Reading a minibinder interface on a polyketide cyclase/dehydrase

The starting design is an 88-residue minibinder that sits with its β-sheet and second helix against the target, a polyketide cyclase/dehydrase from an unclassified Pseudonocardia (possibly a single domain of that protein).

Target sequence: MTELYASAMLDHDVDRVWAVVRDFHGLALWQPAVAASAMGAPAAGRAVRVLTMADGATVVESLAALDDSDRSLVYEIVTSPYPVQHYRGRLELRPVTSIGATFIGWSIVVNAHPDDATDLIESLRQGILHRGLRGLAAHLDASTGSSDLSSKKTS

Starting binder: MSRFERFKEEAERIAKHYGKNVKIFSFPSSLFVFVGDKAVEIYFQKDGVLFNVYADVESPEDLAGGDVESEEVSEEEALEKLREVLSQ

The predicted pose of the binder on its target:
Amino acid sequence: MTELYASAMLDHDVDRVWAVVRDFHGLALWQPAVAASAMGAPAAGRAVRVLTMADGATVVESLAALDDSDRSLVYEIVTSPYPVQHYRGRLELRPVTSIGATFIGWSIVVNAHPDDATDLIESLRQGILHRGLRGLAAHLDASTGSSDLSSKKTS
Amino acid sequence: MSRFERFKEEAERIAKHYGKNVKIFSFPSSLFVFVGDKAVEIYFQKDGVLFNVYADVESPEDLAGGDVESEEVSEEEALEKLREVLSQ
Repeated sequence: MTELYASAMLDHDVDRVWAVVRDFHGLALWQPAVAASAMGAPAAGRAVRVLTMADGATVVESLAALDDSDRSLVYEIVTSPYPVQHYRGRLELRPVTSIGATFIGWSIVVNAHPDDATDLIESLRQGILHRGLRGLAAHLDASTGSSDLSSKKTS
Repeated sequence: MSRFERFKEEAERIAKHYGKNVKIFSFPSSLFVFVGDKAVEIYFQKDGVLFNVYADVESPEDLAGGDVESEEVSEEEALEKLREVLSQ
């Protein structure tokens, strides 16, 4: 098992950031690695999303936990074409009141096939975690409209 | 006192020694140190730490746009690396 982690401090109110992050089916709006997200049939009381990745792969994930009071979200891979045996992601937010910002931490615990582990780990760290956090920041900087328009702020 | 609390106290002591324009932020499992145009994040894991160096980061809001280099190291190695970054 390998644990990956990335974080950011976002210049936005924690409740606004949480409204975006907690929307399990809205991942494609801010994560550039995801081209589309479709609602799958719930399984065992958990929400399921069917992701079309930017590379064309299909990944199915379930919402393992959503805690609005702790502002944390946990998700797991149900099926994946990637060489992983286990994949569990967690996002958590904290207000950073001294600077009026939001801390976001994103961890992934993954069990990858040994022959692919180094390349997969670096791809996840850079292509999912860090790229995703950059995408989230850009999405929040835009108005809350998530259409095909490029990011912009109202002035 | 937990492993993370002892580690955090030592890291803060090191940063304070060099601490002209050092800003420190602490979270449940991580510590950020902003120095010059870099940020160091030390993420505490069960069997070591993840040492992240963010380039071209002058303030906290720049983190998402910054380049990052990551290395898994021991707690002792993380403190040594932190001293190296701060002494520059």

The binder's first two strands and second helix gather around the target's M9, V96, I99 and F103. Its third strand hydrogen-bonds to the target's E3, Y5 and S7. All structures and effects described here come from computation, with no experiment behind them. Each step makes replacements in the template, meaning the best design so far, which at first is the starting design.

1. Q: Is a variant with P to R at position 60 and S to G at position 70 likely to gain or lose affinity? A: It is predicted to lose a great deal. In the template, P60 in the second helix rests on the target's M9 and I99, and S70 in the fifth strand meets the target's R125. The variant has no reliable placement on the target. Arginine may suit that nonpolar patch poorly, and glycine may loosen the strand, but the effects cannot be separated.

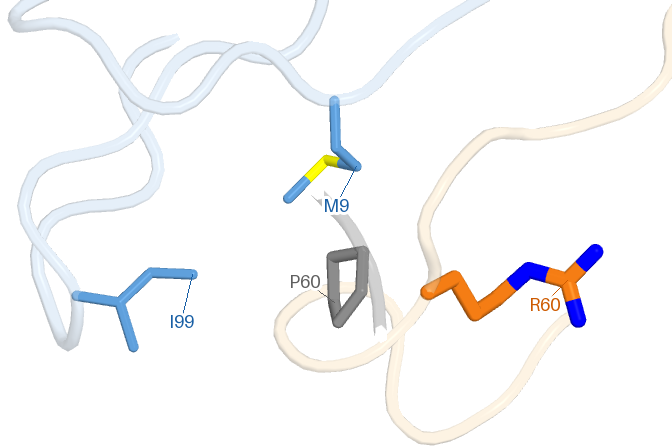
P to R at position 60 beside the target's M9 and I99, with the old side chain gray, the new one orange and target residues blue. Each close-up shows one of several predicted models, with close polar atoms joined by dashes; only those that persist from model to model count as bonds in the text.

2. Q: What is the call on F to V at position 25: keep, cut or indifferent? A: Cut; predicted binding worsens sharply. F25 in the first strand covers the target's M9, V96 and I99, and with valine the model finds no convincing complex. A short, branched side chain may give up that coverage while offering nothing in exchange.

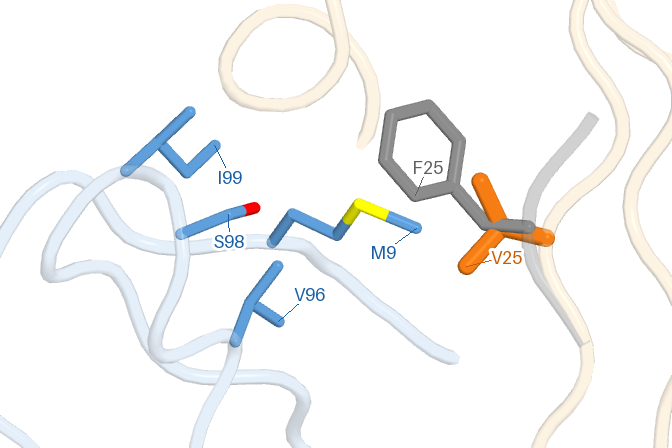
F to V at position 25, with the target's M9, V96, S98 and I99.

3. Q: Where does F to R at position 27, with A to E at position 64, belong: stronger binder, weaker binder or no change? A: A much weaker binder, by prediction. F27 in the first strand lies against the target's M9, V96 and F103, while A64 in the second helix only grazes its A8, L10, L133, R134 and A137. The variant's position is uncertain. Both replacements bring charge into largely nonpolar surroundings, so either could be responsible.

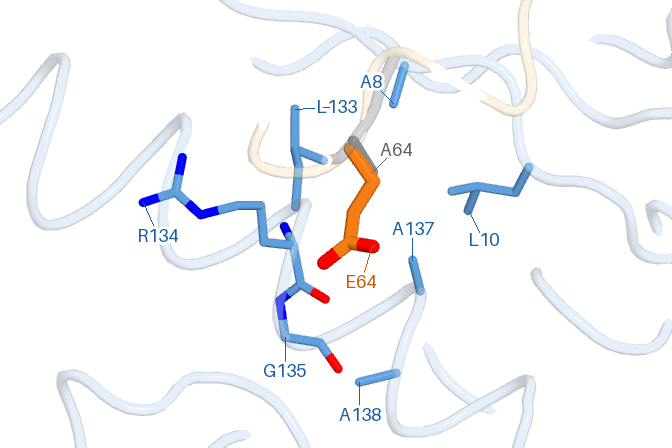
A to E at position 64, overlaid on the template's pose near the target's A8, L133, R134 and A137.

4. Q: Does F to I at position 27, with Q to G at position 45, favour or disfavour binding? A: The pair strongly disfavours predicted binding, and no dependable pose emerges. Isoleucine stays hydrophobic but lacks the broad ring that F27 sets against the target's M9, V96 and F103. Glycine removes the loop side chain that hydrogen-bonds to the backbone of the target's E3. Either loss might matter.

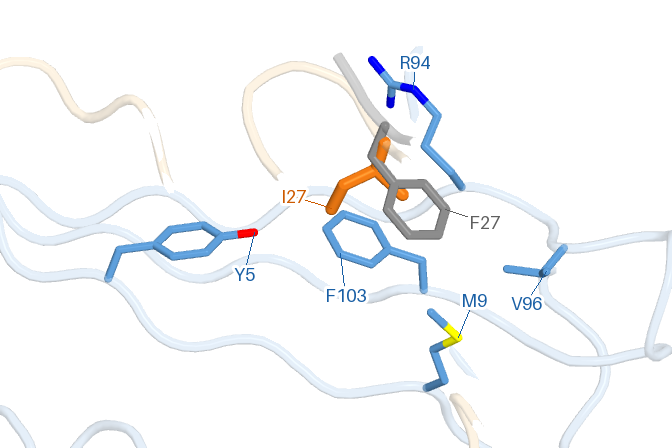
F to I at position 27, overlaid on the template's pose near the target's M9, V96 and F103.

5. Q: Do P to Y at position 28 and V to I at position 68 make the binder stick better? A: No, they make predicted binding far worse. Both are loop positions, with P28 against the target's R94 and V68 against its H130. The model cannot settle the variant on the target. Losing proline's stiffness may reshape its loop, although the bulk added at either site could also interfere.

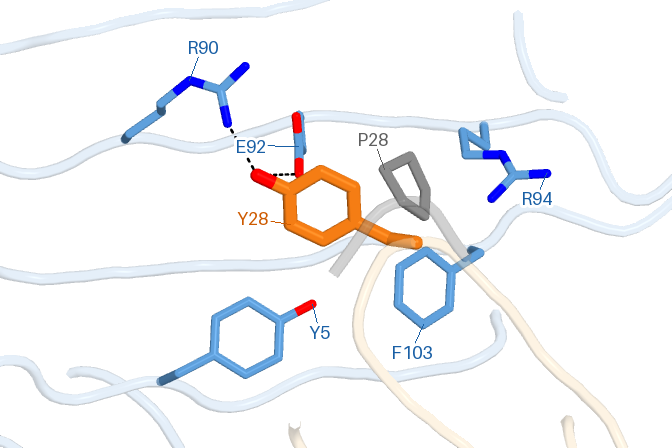
P to Y at position 28, with the target's E92, R94 and F103.

6. Q: Should affinity rise or fall with S to I at position 30 and E to H at position 41? A: It is expected to fall steeply. S30 in the second strand brushes the target's Y5 and F103. E41 in the third strand hydrogen-bonds to the target's Y5 and S7 and also leans on Y5. The variant yields no trustworthy complex. Histidine may fail to reproduce those bonds, or isoleucine may crowd the neighbouring rings.

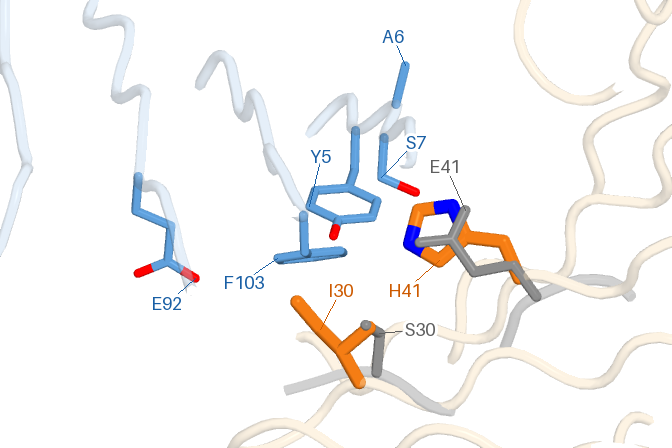
E to H at position 41 and S to I at position 30, overlaid on the template's pose near the target's Y5, S7 and F103.

7. Q: Keep, cut or indifferent for Y to D at position 43? A: Cut; modelled binding is far poorer. Y43 in the third strand hydrogen-bonds to the target's E3 and lies against E3 and Y5. With aspartate, no clear binding arrangement remains. It removes the ring and puts a negative charge near a glutamate, both plausible penalties.

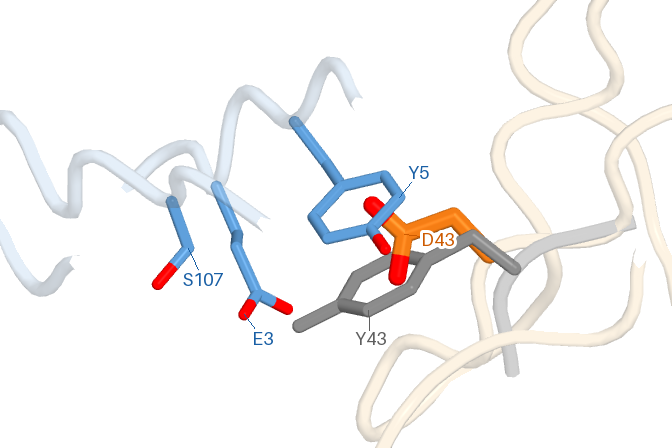
Y to D at position 43, overlaid on the template's pose near the target's E3, Y5 and S107.

8. Q: Does E to L at position 41 give a stronger binder, a weaker one or no change? A: A far weaker predicted binder, with no well-defined pose. Leucine could in principle rest on the target's Y5, but its side chain cannot hydrogen-bond to Y5 or S7. This lone replacement suggests that E41 matters for its polar end.

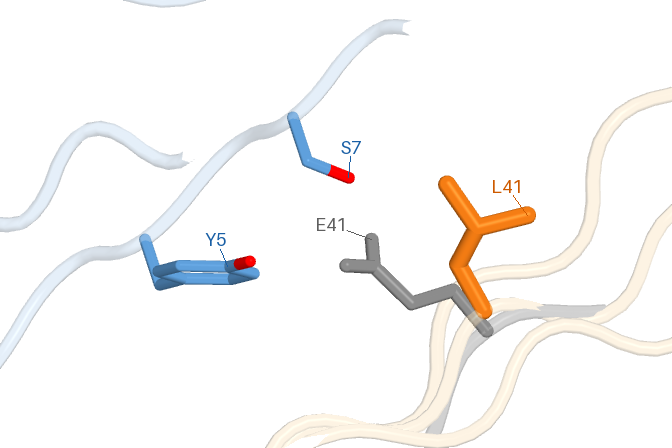
E to L at position 41, overlaid on the template's pose near the target's Y5 and S7.

9. Q: Is binding favoured or disfavoured by P to K at position 28 with S to M at position 30? A: It is heavily disfavoured in the prediction, which leaves the binder's placement unresolved. Lysine brings positive charge to where P28 meets the target's R94, and methionine needs more room than S30 beside the target's Y5 and F103. Repulsion, loop flexibility and crowding are all possible causes.

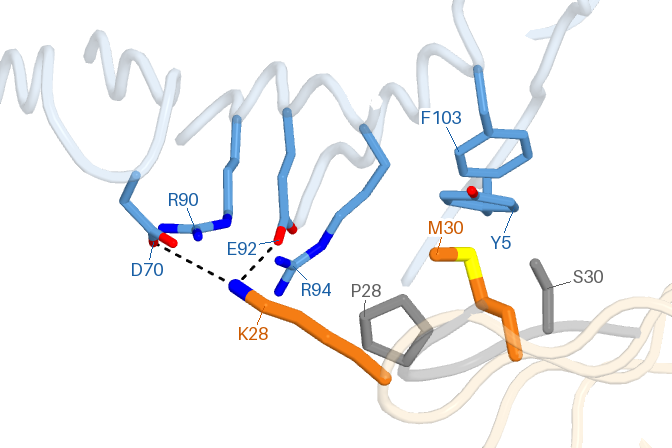
P to K at position 28 and S to M at position 30, with the target's Y5, E92, R94 and F103.

10. Q: Would E to R at position 41 help the binder hold on? A: No, computed binding is much worse, and the complex is not reliably formed. Arginine is polar, but it is longer than glutamate and donates hydrogen bonds where glutamate accepts them. Together with the histidine and leucine variants, this suggests that the hydroxyls of the target's Y5 and S7 suit a carboxylate at glutamate's reach.

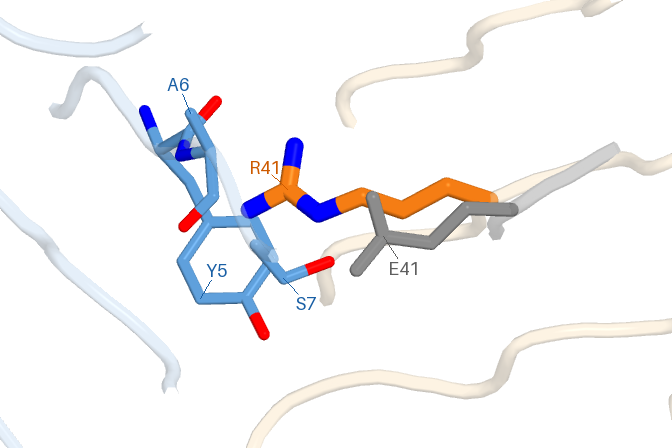
E to R at position 41, overlaid on the template's pose near the target's Y5, A6 and S7.

11. Q: Is Y to F at position 43 likely to gain or lose affinity? A: A large loss is predicted, with no credible pose. Phenylalanine retains the ring that meets the target's E3 and Y5 and lacks only the hydroxyl. The hydrogen bond to E3 therefore appears important, which also fits the aspartate result.

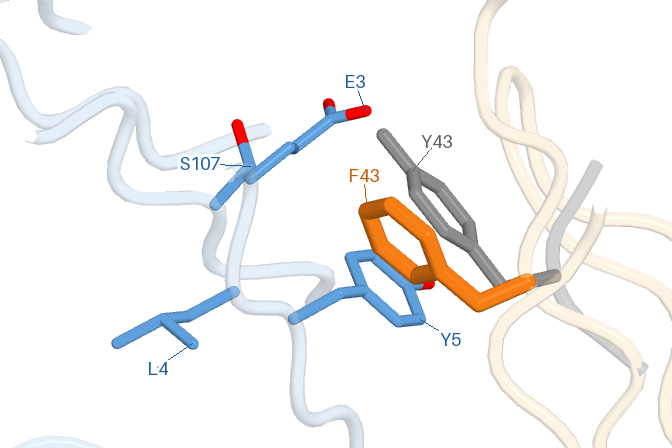
Y to F at position 43, overlaid on the template's pose near the target's E3 and Y5.

12. Q: What is the call on E to S at position 61? A: Keep; predicted binding improves. This second-helix position touches the target's D11 both before and after the replacement. Serine probably relieves repulsion between neighbouring acidic side chains. The gain comes even though the binder's F32 loses contact with the target's S7, and its L63 with the target's M9. This variant becomes the template.

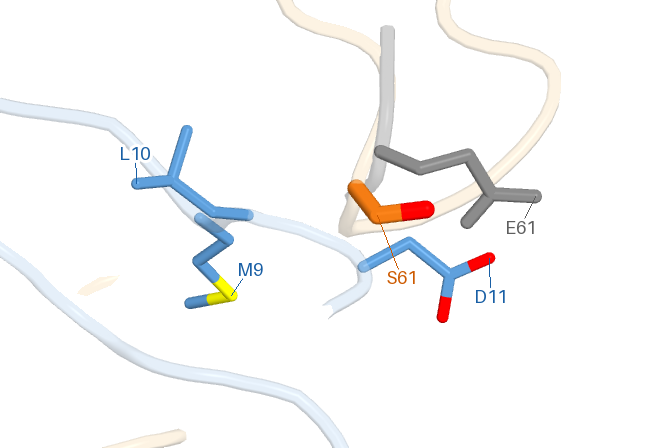
E to S at position 61, with the target's M9, L10 and D11.

13. Q: Which bin takes A to V at position 64: stronger, weaker or no change? A: Stronger, according to the model. In the current template, A64 only skims the target's R134, whereas valine settles against both A8 and R134. A little more nonpolar bulk seems to fill spare room between the target's strand and helix. V64 joins S61 in the template.

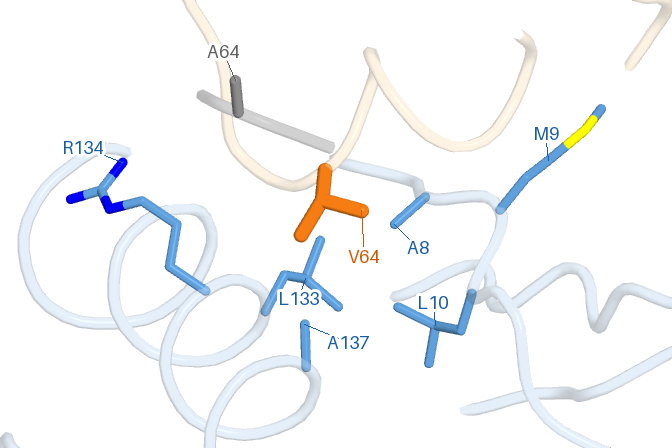
A to V at position 64, with the old binder overlaid on the new pose near the target's A8, L133, R134 and A137.

14. Q: Does F to E at position 25, with G to N at position 65, favour or disfavour binding? A: The pair favours predicted binding. E25 trades the ring's contacts with the target's M9, V96 and I99 for a hydrogen bond to its S98. In the second helix, G65 lightly touches the target's S7, H130 and R134, and N65 grazes only R134. Meanwhile the binder's L63 returns to the target's M9, and V64 extends to the target's L133 and A137. Neither replacement can take the credit alone, but position 25 can do without a ring in this setting. Glutamate may offer a polar compensation that valine could not, though the template has also changed since step 2. Both replacements are carried forward.

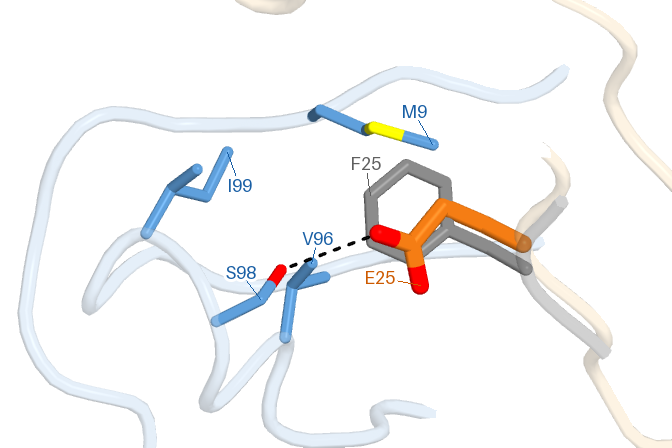
F to E at position 25, with the target's M9, V96, S98 and I99.

15. Q: Does L to I at position 63 make the binder stick better? A: No, predicted binding stays roughly where it was. L63 in the second helix rests on the target's M9, while isoleucine has only a glancing contact with S7. The M9 contact seems dispensable here, perhaps because other binder residues still surround that methionine. The template keeps L63.

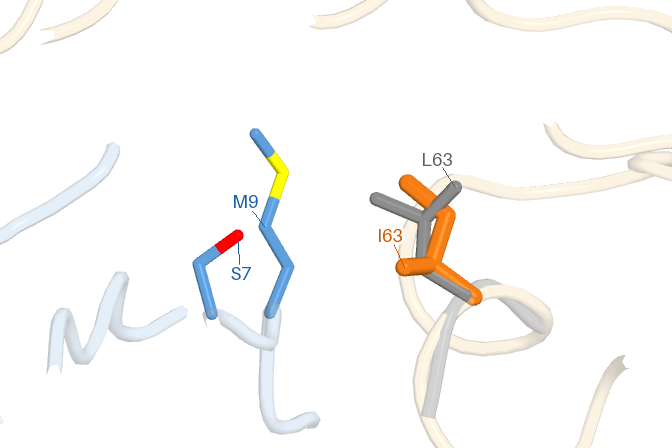
L to I at position 63, with the target's S7 and M9.

16. Q: Would you expect S to A at position 30 to gain or lose affinity? A: It loses affinity in the prediction. Serine brushes the target's Y5 and F103, and alanine brushes only Y5. Such faint contacts do not readily explain the decline. S30 stays.

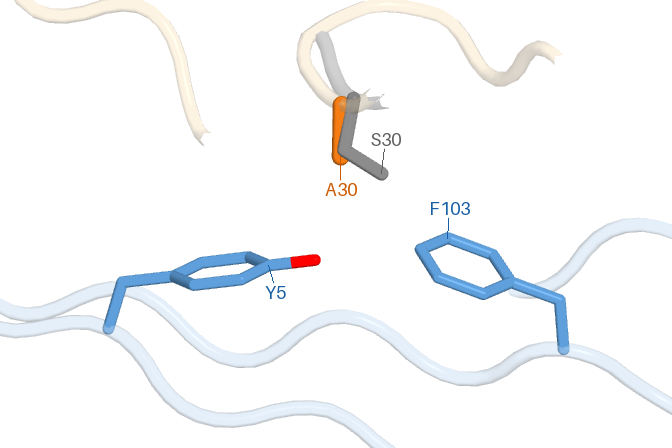
S to A at position 30, with the target's Y5 and F103.

17. Q: Keep, cut or indifferent for V to L at position 53? A: Indifferent; modelled binding is about flat. Neither side chain at this fourth-strand position makes lasting contact with the target, so a conservative hydrophobic replacement probably has little to alter. The template retains V53.

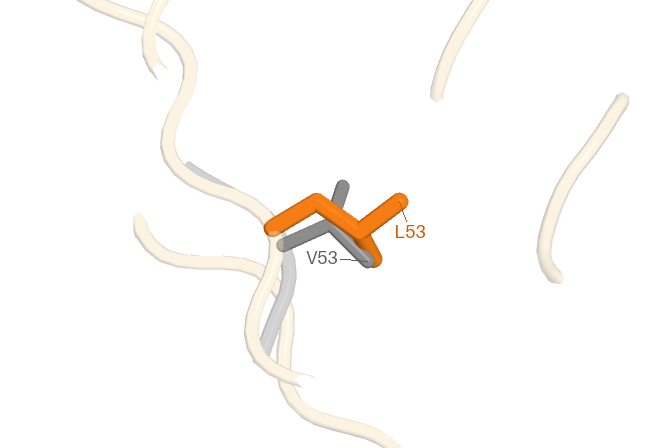
V to L at position 53, with no target residue near enough to draw.

18. Q: How would you sort K to R at position 23 with Q to M at position 45: stronger, weaker or no change? A: Much weaker, as computed. K23 in the first strand grazes the target's S98, and arginine has no steady contact. Q45 by now only skims the target's E3, while methionine lies against it. A nonpolar side chain may be a poor neighbour for that acid, but the contacts do not account for so large a drop or identify the replacement responsible. Neither is adopted.

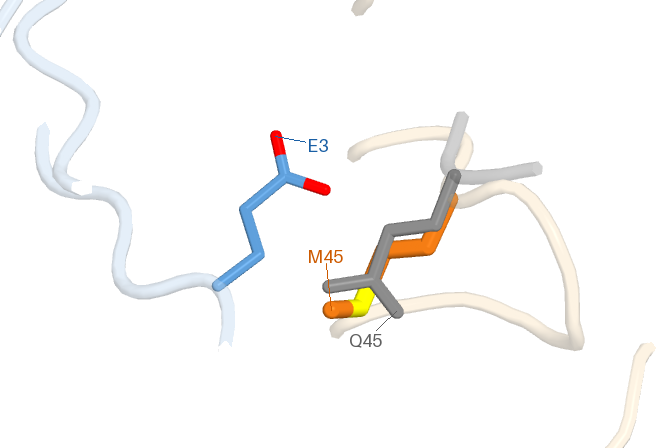
Q to M at position 45, with the target's E3.

The best design overall is the template from step 14. It carries F to E at position 25, E to S at position 61, A to V at position 64 and G to N at position 65. Its predicted binding is far better than that of the starting design, and its interface is modelled with confidence.

Final binder: MSRFERFKEEAERIAKHYGKNVKIESFPSSLFVFVGDKAVEIYFQKDGVLFNVYADVESPSDLVNGDVESEEVSEEEALEKLREVLSQ

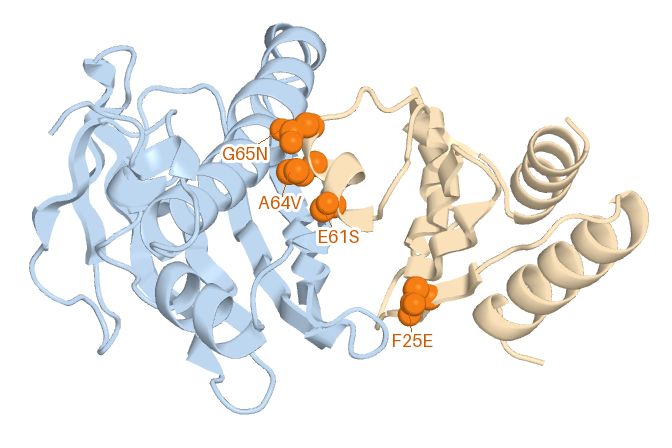
The whole final complex, with the target pale blue, the binder pale orange and the side chains that differ from the start as orange spheres.

For this target, the predictions favour a nonpolar cluster around its M9, V96, I99 and F103, supplied by the binder's F27, F32, F34, P60 and L63, with P28 against the target's E92 and R94. Of these, L63 tolerates isoleucine, F32 and F34 are untested, and F27, P28 and P60 are replaced only in pairs, so their individual importance is inferred.

The clearest preferences are polar: glutamate at binder position 41 for the target's Y5 and S7, and tyrosine, hydroxyl included, at position 43 for the target's E3. The predictions also favour a small neutral residue at position 61 beside the target's D11, valine at position 64 against its A8, L133, R134 and A137, and serine at position 30. Glutamate at position 25, reaching the target's S98, is favoured in combination with N65.

They argue against disturbing E41 or Y43, against an acid facing the target's D11, and against valine at position 25 in the starting design. More tentatively, they discourage charge within the nonpolar cluster and extra bulk at positions 28 and 30.